Fitting an antibody to a helical face of a bacterial decarboxylase

A protein surface that mixes small hydrophobic patches with acids, bases and amides poses a double problem: a binder must cover the greasy parts while finding partners for the polar groups it buries. Here that surface belonged to a bacterial 2-oxo-4-hydroxy-4-carboxy-5-ureidoimidazoline decarboxylase, and the binder was an antibody Fv. All structures and outcomes were computed, and nothing was measured in a laboratory.

Target sequence: MDISEFNSKNEEQIREELSRCCGSRNWVNCMLSSRPFNGLDQMLEIADKCWEQTNEEDWLESFHHHPKIGDIESLAKKFASTSNMAGDEQSGVKNADMKILQALAEGNRDYEEKFGFIFIVYASGKRAEEMLGILNERMNNDRYSEIRIAAAEQHKITRLRITKMFA

Starting antibody: VH: QVQLQQSGPELVRPGVSVKISCKGSGYTFTSYSMHWVKQSHAKSLEWIGVFYIRYDYANYNQKFKGRATMTVDKSSSTAYMELARLTSEDSAIYYCARVPEPSSLLGPLAYWGQGTSVTVSS VL: DIVLTQSPASLAVSLGQRATISCRASESLTDEGDIYLNWFQQKPGQPPKLLISAASNLESGVPARFIGSGSGTDFSLNIHPVEEDDTAMYFCQQSRSLSRTFGGGTKLEIK

Numbering is sequential along each chain, not by an antibody scheme. Antibody residues are labelled heavy or light, and all others belong to the target. Each variant was built on and compared with the incumbent, the best design so far.

The first swap was heavy p.Leu105Asn, in CDR-H3. The leucine had rested against target Gly133, Ile134 and Glu137, with a backbone hydrogen bond to Glu137. Owing to this swap, the predicted complex strengthened greatly, and the variant became the incumbent. The asparagine still touched Ile134 and hydrogen-bonded to Glu153. The antibody also shifted, bringing heavy Ser31 and Tyr32 onto Asn140 while heavy Pro102 and Ser103 lost their bonds to it. A less greasy side chain probably suited this partly charged spot, though the repositioning may have mattered as much.

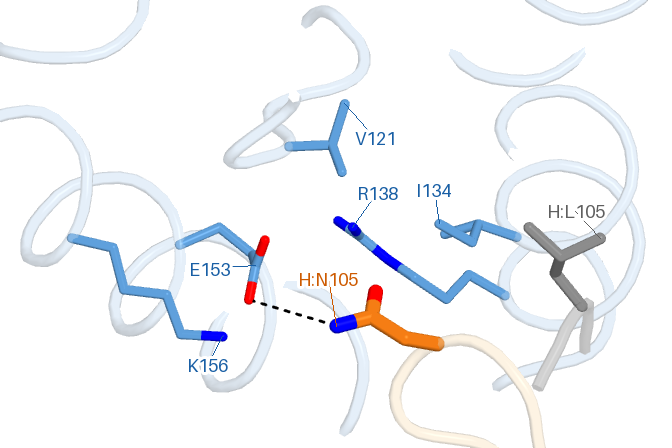
Heavy p.Leu105Asn near target Ile134 and Glu153, with the old binder laid onto the new pose, the old side chain gray, the new one orange and target residues blue. Here and below, any dashes link polar atoms that lie close in one sampled model; the text counts only contacts that most of the models share.

Next came heavy p.Tyr52Leu, p.Tyr57Arg, p.Val99Lys and p.Ser104Glu. Heavy Tyr52 had covered target Leu132, Gly133 and Asn136, and heavy Tyr57 had covered Lys99, Ile100 and Leu132. The valine had touched Glu137, and the serine Ile149. It would seem that these swaps left predicted affinity far lower. No reliable binding pose emerged. Removing both rings from Leu132 was a plausible cause, but the three new charges could also have contributed.

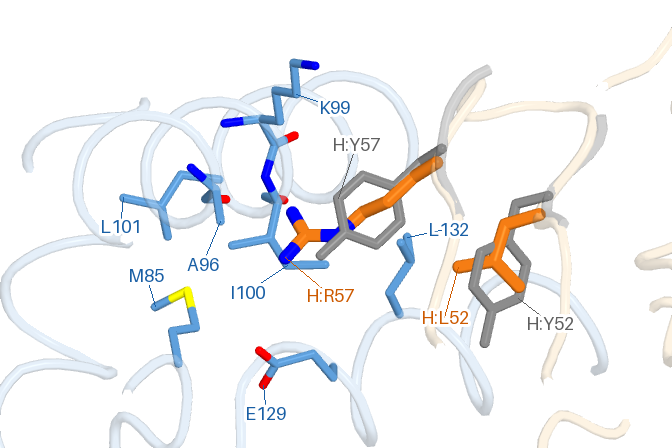
Heavy p.Tyr57Arg and p.Tyr52Leu laid onto the earlier pose, near target Lys99, Ile100 and Leu132.

Another variant combined heavy p.Tyr55Leu and p.Gly107Tyr with light p.Asp34Gln and p.Arg100Glu. The tyrosine had lain across target Ala103, Glu106, Gly107 and Leu132. The glycine backbone and the arginine had both engaged Glu137, while the aspartate had paired with Lys156, close to Glu153. In the prediction, the set appeared to impair binding severely. The antibody had no dependable placement. Lost aromatic cover, crowding and an acid facing Glu137 were all possible explanations.

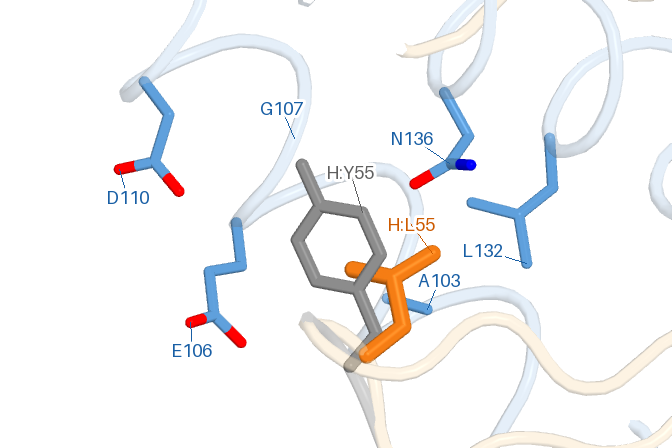
Heavy p.Tyr55Leu laid onto the earlier pose, near target Ala103, Gly107 and Leu132.

Heavy p.Tyr52Glu was then tried alone, replacing the ring over target Leu132, Gly133 and Asn136. Computed for this swap: much weaker binding, with no trustworthy pose. Glycine leaves a helix surface open to a flat ring, and a carboxylate probably could neither cover that patch nor tolerate burial there.

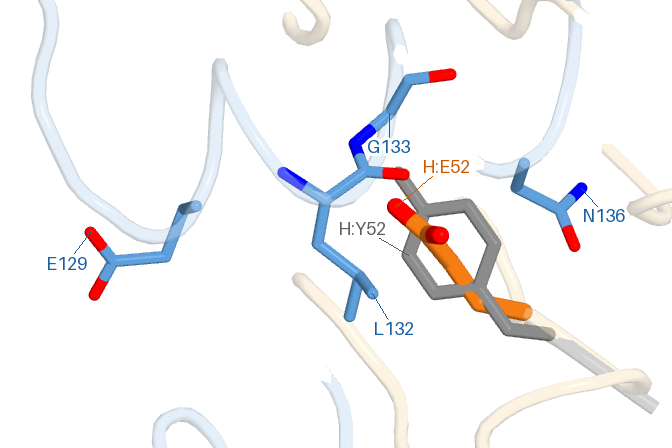
Heavy p.Tyr52Glu laid onto the earlier pose, near target Leu132, Gly133 and Asn136.

Heavy p.Arg54Glu reversed the charge of a residue that had leaned on target Met139 and hydrogen-bonded to Asn140. By prediction, this variant should bind far less tightly than the incumbent. No convincing complex formed. Arginine offers a long stem for packing and a tip that donates hydrogen bonds, and the shorter acid presumably could not substitute.

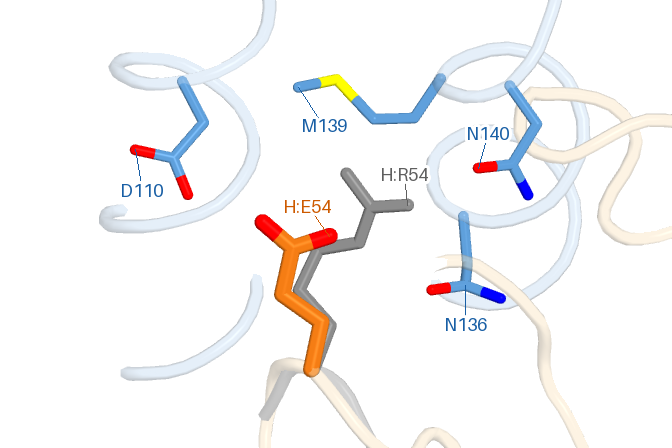
Heavy p.Arg54Glu laid onto the earlier pose, near target Asn136, Met139 and Asn140.

Heavy p.Tyr52His, p.Tyr57Ile, p.Val99Asn and p.Ser103Gln followed. The tyrosines had flanked target Leu132, the valine had touched Glu137, and the serine had bonded to Glu137 and, through its backbone, Asn141. The computed call: far worse. With no settled pose to inspect, reduced cover of Leu132 was only one candidate cause.

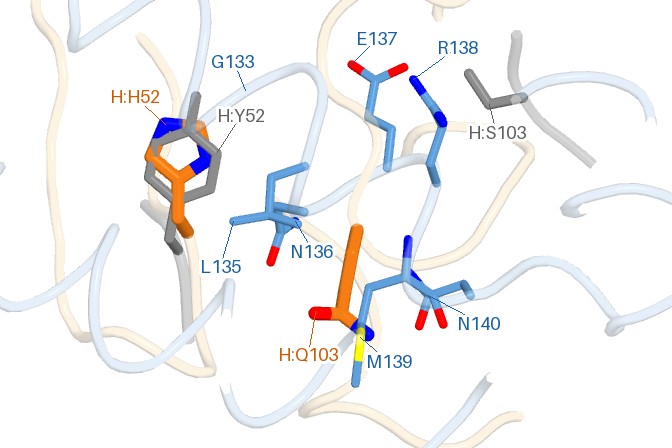
Heavy p.Ser103Gln and p.Tyr52His laid onto the earlier pose, near target Gly133, Asn136 and Glu137.

Heavy p.Ser104Arg was paired with light p.Asp31Glu. The serine had touched target Ile149, while the aspartate had only grazed Tyr122, Lys126 and Lys156. Owing to the pair, the modelled complex strengthened, and both swaps were carried forward. The arginine stayed on Ile149. The glutamate settled against Tyr122 and formed salt bridges with both lysines, despite approaching Glu153. Its extra methylene probably supplied the reach, although neither swap was tested alone.

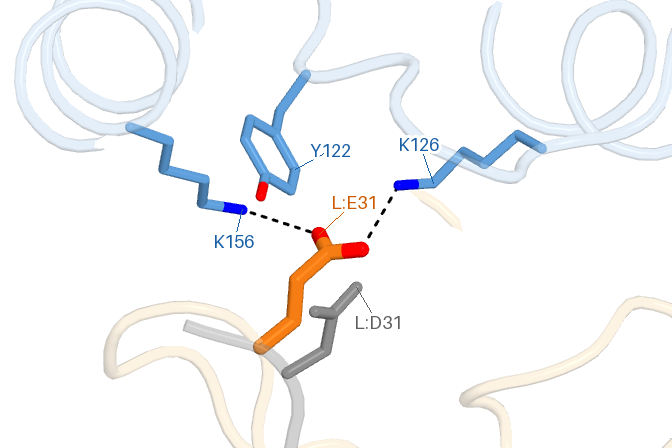
Light p.Asp31Glu with target Tyr122, Lys126 and Lys156.

Heavy p.Arg54Leu and p.Tyr57Thr came with light p.Asp34Lys and p.Arg100Asn. The heavy residues had contacted target Met139 and Asn140, and Lys99, Ile100 and Leu132, respectively. The light ones had made salt bridges with Lys156 and Glu137. It would seem that the combination left expected affinity much lower. The pose was uncertain, perhaps because packing and charge pairing were removed together and a lysine now faced Lys156.

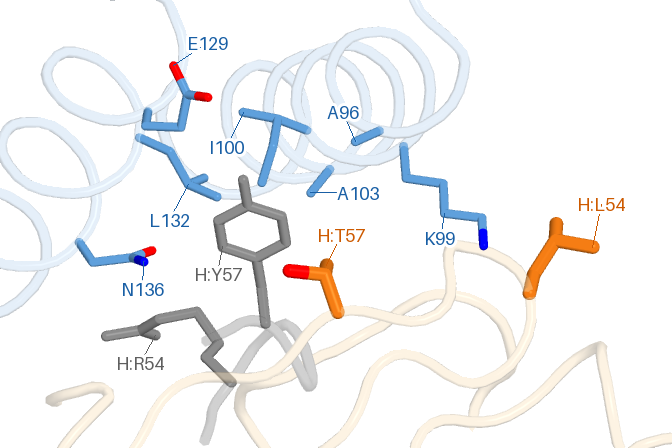
Heavy p.Tyr57Thr and p.Arg54Leu near target Ile100, Leu132 and Asn136.

Heavy p.Asn105Gly was joined by light p.Arg96Lys, p.Ser97Lys and p.Ser99Pro. The asparagine had touched target Ile134 and bonded to Arg138 and Glu153. Light Arg96 and Ser97 had brushed Glu130, and light Ser99 had no lasting contact. Together the swaps appeared to improve predicted binding, and this variant became the incumbent. The glycine, light Lys96 and the proline made little or no contact, but light Lys97 bonded to the backbone of Gly125. The backbones of heavy Leu106 and light Leu98 gained bonds to Glu137 and Glu130, respectively. The loops may have seated better, though no single swap could be credited. Evidently the asparagine's hydrogen bonds were dispensable in this setting.

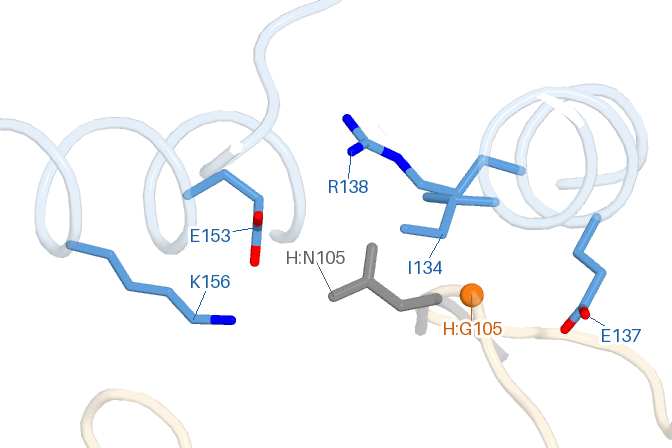
Heavy p.Asn105Gly near target Ile134, Glu137 and Arg138.

Heavy p.Leu106Lys and light p.Leu98His replaced leucines lying on target Ile134 and on Glu129 and Glu130, respectively. Computed for the pair: essentially unaltered binding, so the incumbent stayed. The lysine kept the Ile134 contact and paired with Glu130, but sat near Lys126. The histidine bonded to Glu129, while light Glu31 lost its bridge to Lys156. Gains and losses probably cancelled.

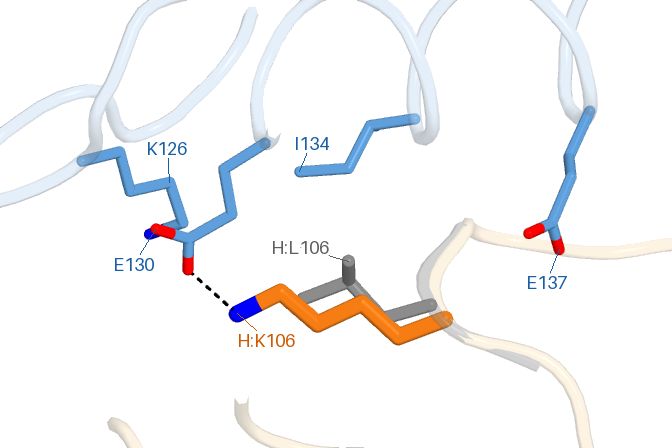
Heavy p.Leu106Lys with target Lys126, Glu130 and Ile134.

Heavy p.Tyr32Phe removed the hydroxyl from a ring resting on target Asn140. The variant should, by prediction, bind about as well as the incumbent, and it was not kept. Phenylalanine made the same contact, suggesting that the hydroxyl added little.

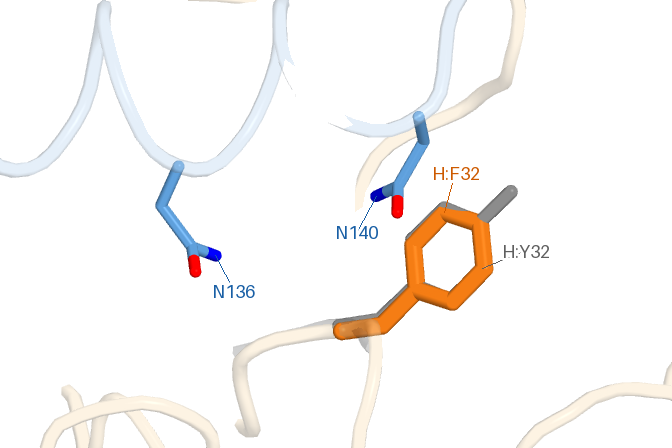
Heavy p.Tyr32Phe near target Asn136 and Asn140.

Heavy p.Tyr55Ile replaced a ring that now spanned target Ala103, Glu106, Gly107, Leu132 and Asn136. The computed call: much worse. Isoleucine reached only Leu132, and heavy Tyr52 lost its hold on that residue. Hydrophobicity alone was apparently insufficient: this shallow surface seemed to need a broad, flat side chain, consistent with the earlier leucine variant.

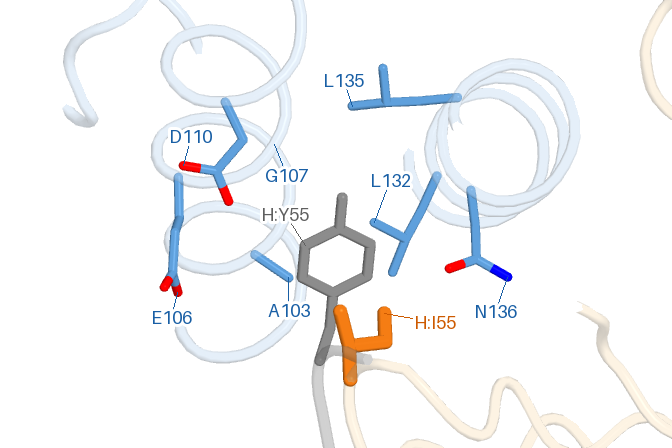
Heavy p.Tyr55Ile near target Ala103, Gly107, Leu132 and Asn136.

Heavy p.Ser33Val accompanied heavy p.Ser103Gly. The first serine had skimmed target Asn136, and the second had bonded to Glu137 and Asn141. Owing to these swaps, the predicted complex weakened sharply. The valine still made little contact, the glycine backbone bonded to Asn136, and the antibody shifted, pulling heavy Ser31 and Tyr32 off Asn140. Losing the hydroxyl that held Glu137 may have loosened the loop, but the valine could not be excluded.

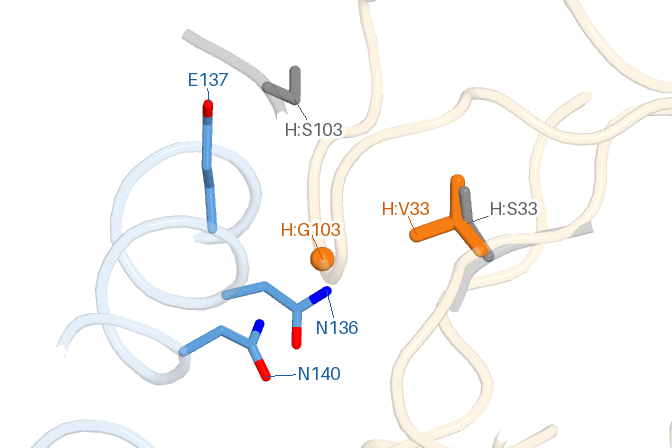
Heavy p.Ser103Gly and p.Ser33Val near target Asn136, Glu137 and Asn140, with the old binder laid onto the new pose.

Heavy p.Ser33Ile, p.Tyr57Phe and p.Arg104Lys were combined with light p.Glu31Arg. The serine had been near target Asn136, the tyrosine on Lys99, Ile100, Glu129 and Leu132, and the arginine on Ile149. The glutamate had bridged Lys126 and Lys156. It would seem that the set left modelled affinity far lower. The isoleucine met Asn136, the phenylalanine kept Ile100 and Leu132, and the lysine kept Ile149. However, light Arg31 faced the like charge of Lys126, and heavy Arg54 lost its contacts with Asn136, Met139 and Asn140. Either disruption could have accounted for the decline.

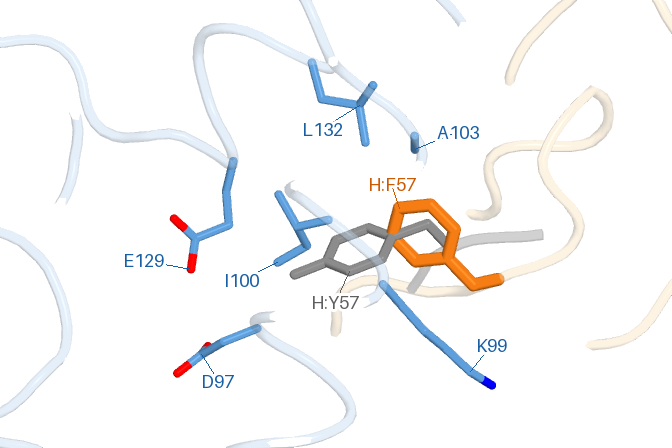
Heavy p.Tyr57Phe near target Ile100, Ala103 and Leu132.

Heavy p.Arg54Gln and p.Ser103Lys were tried with light p.Asp34Gln and p.Lys97Arg. The heavy residues had bonded to target Asn136 and Asn140, and to Glu137 and Asn141, respectively. The light ones had held Lys156 and the Gly125 backbone. The swaps appeared to impair predicted binding greatly. No credible pose remained, possibly because several polar anchors changed at once.

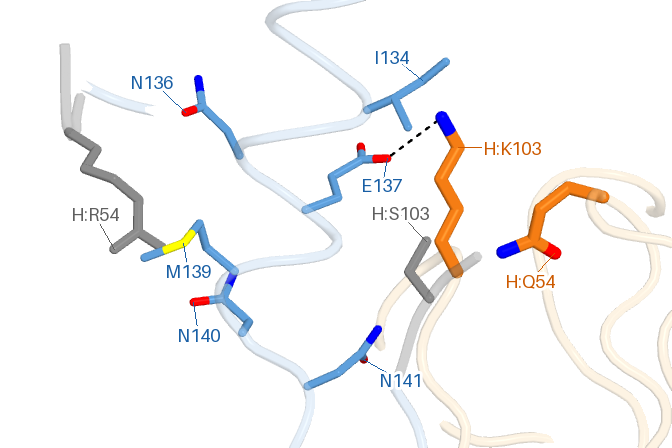
Heavy p.Ser103Lys and p.Arg54Gln laid onto the earlier pose, near target Asn136, Glu137 and Asn140.

The best design carried heavy p.Ser104Arg and p.Leu105Gly (by way of asparagine), with light p.Asp31Glu, p.Arg96Lys, p.Ser97Lys and p.Ser99Pro. It had a confidently modelled interface and was predicted to bind far better than the starting antibody.

Final antibody: VH: QVQLQQSGPELVRPGVSVKISCKGSGYTFTSYSMHWVKQSHAKSLEWIGVFYIRYDYANYNQKFKGRATMTVDKSSSTAYMELARLTSEDSAIYYCARVPEPSRGLGPLAYWGQGTSVTVSS VL: DIVLTQSPASLAVSLGQRATISCRASESLTEEGDIYLNWFQQKPGQPPKLLISAASNLESGVPARFIGSGSGTDFSLNIHPVEEDDTAMYFCQQSKKLPRTFGGGTKLEIK

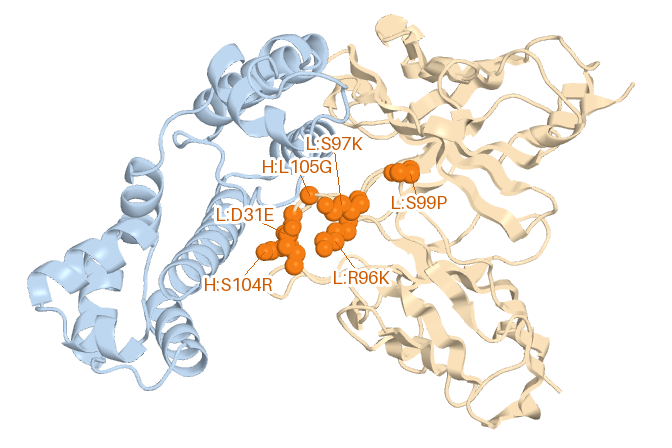
The whole final complex, with the target pale blue, the binder pale orange and side chains that differ from the start as orange spheres.

The predictions favored broad aromatic cover around target Leu132, supplied by heavy Tyr52, Tyr55 and Tyr57, and a long hydrogen-bond donor, heavy Arg54, at Asn136 and Asn140. Single swaps supported this at heavy positions 52, 54 and 55, whereas position 57 changed only in combinations. In CDR-H3, they favored a small or polar residue at heavy 105 and, less certainly, serine at heavy 103 to hold Glu137 alongside the loop backbone. Acids at light 31, 32 and 34 complemented target Lys126, Lys156 and Arg159. Heavy 32 accepted either tyrosine or phenylalanine, and heavy 106 and light 98 jointly tolerated polar replacements. The changes to avoid were acids at heavy 52 or 54, an aliphatic residue in place of heavy Tyr55 and, probably, positive charges facing the target's Lys126 and Lys156 from CDR-L1.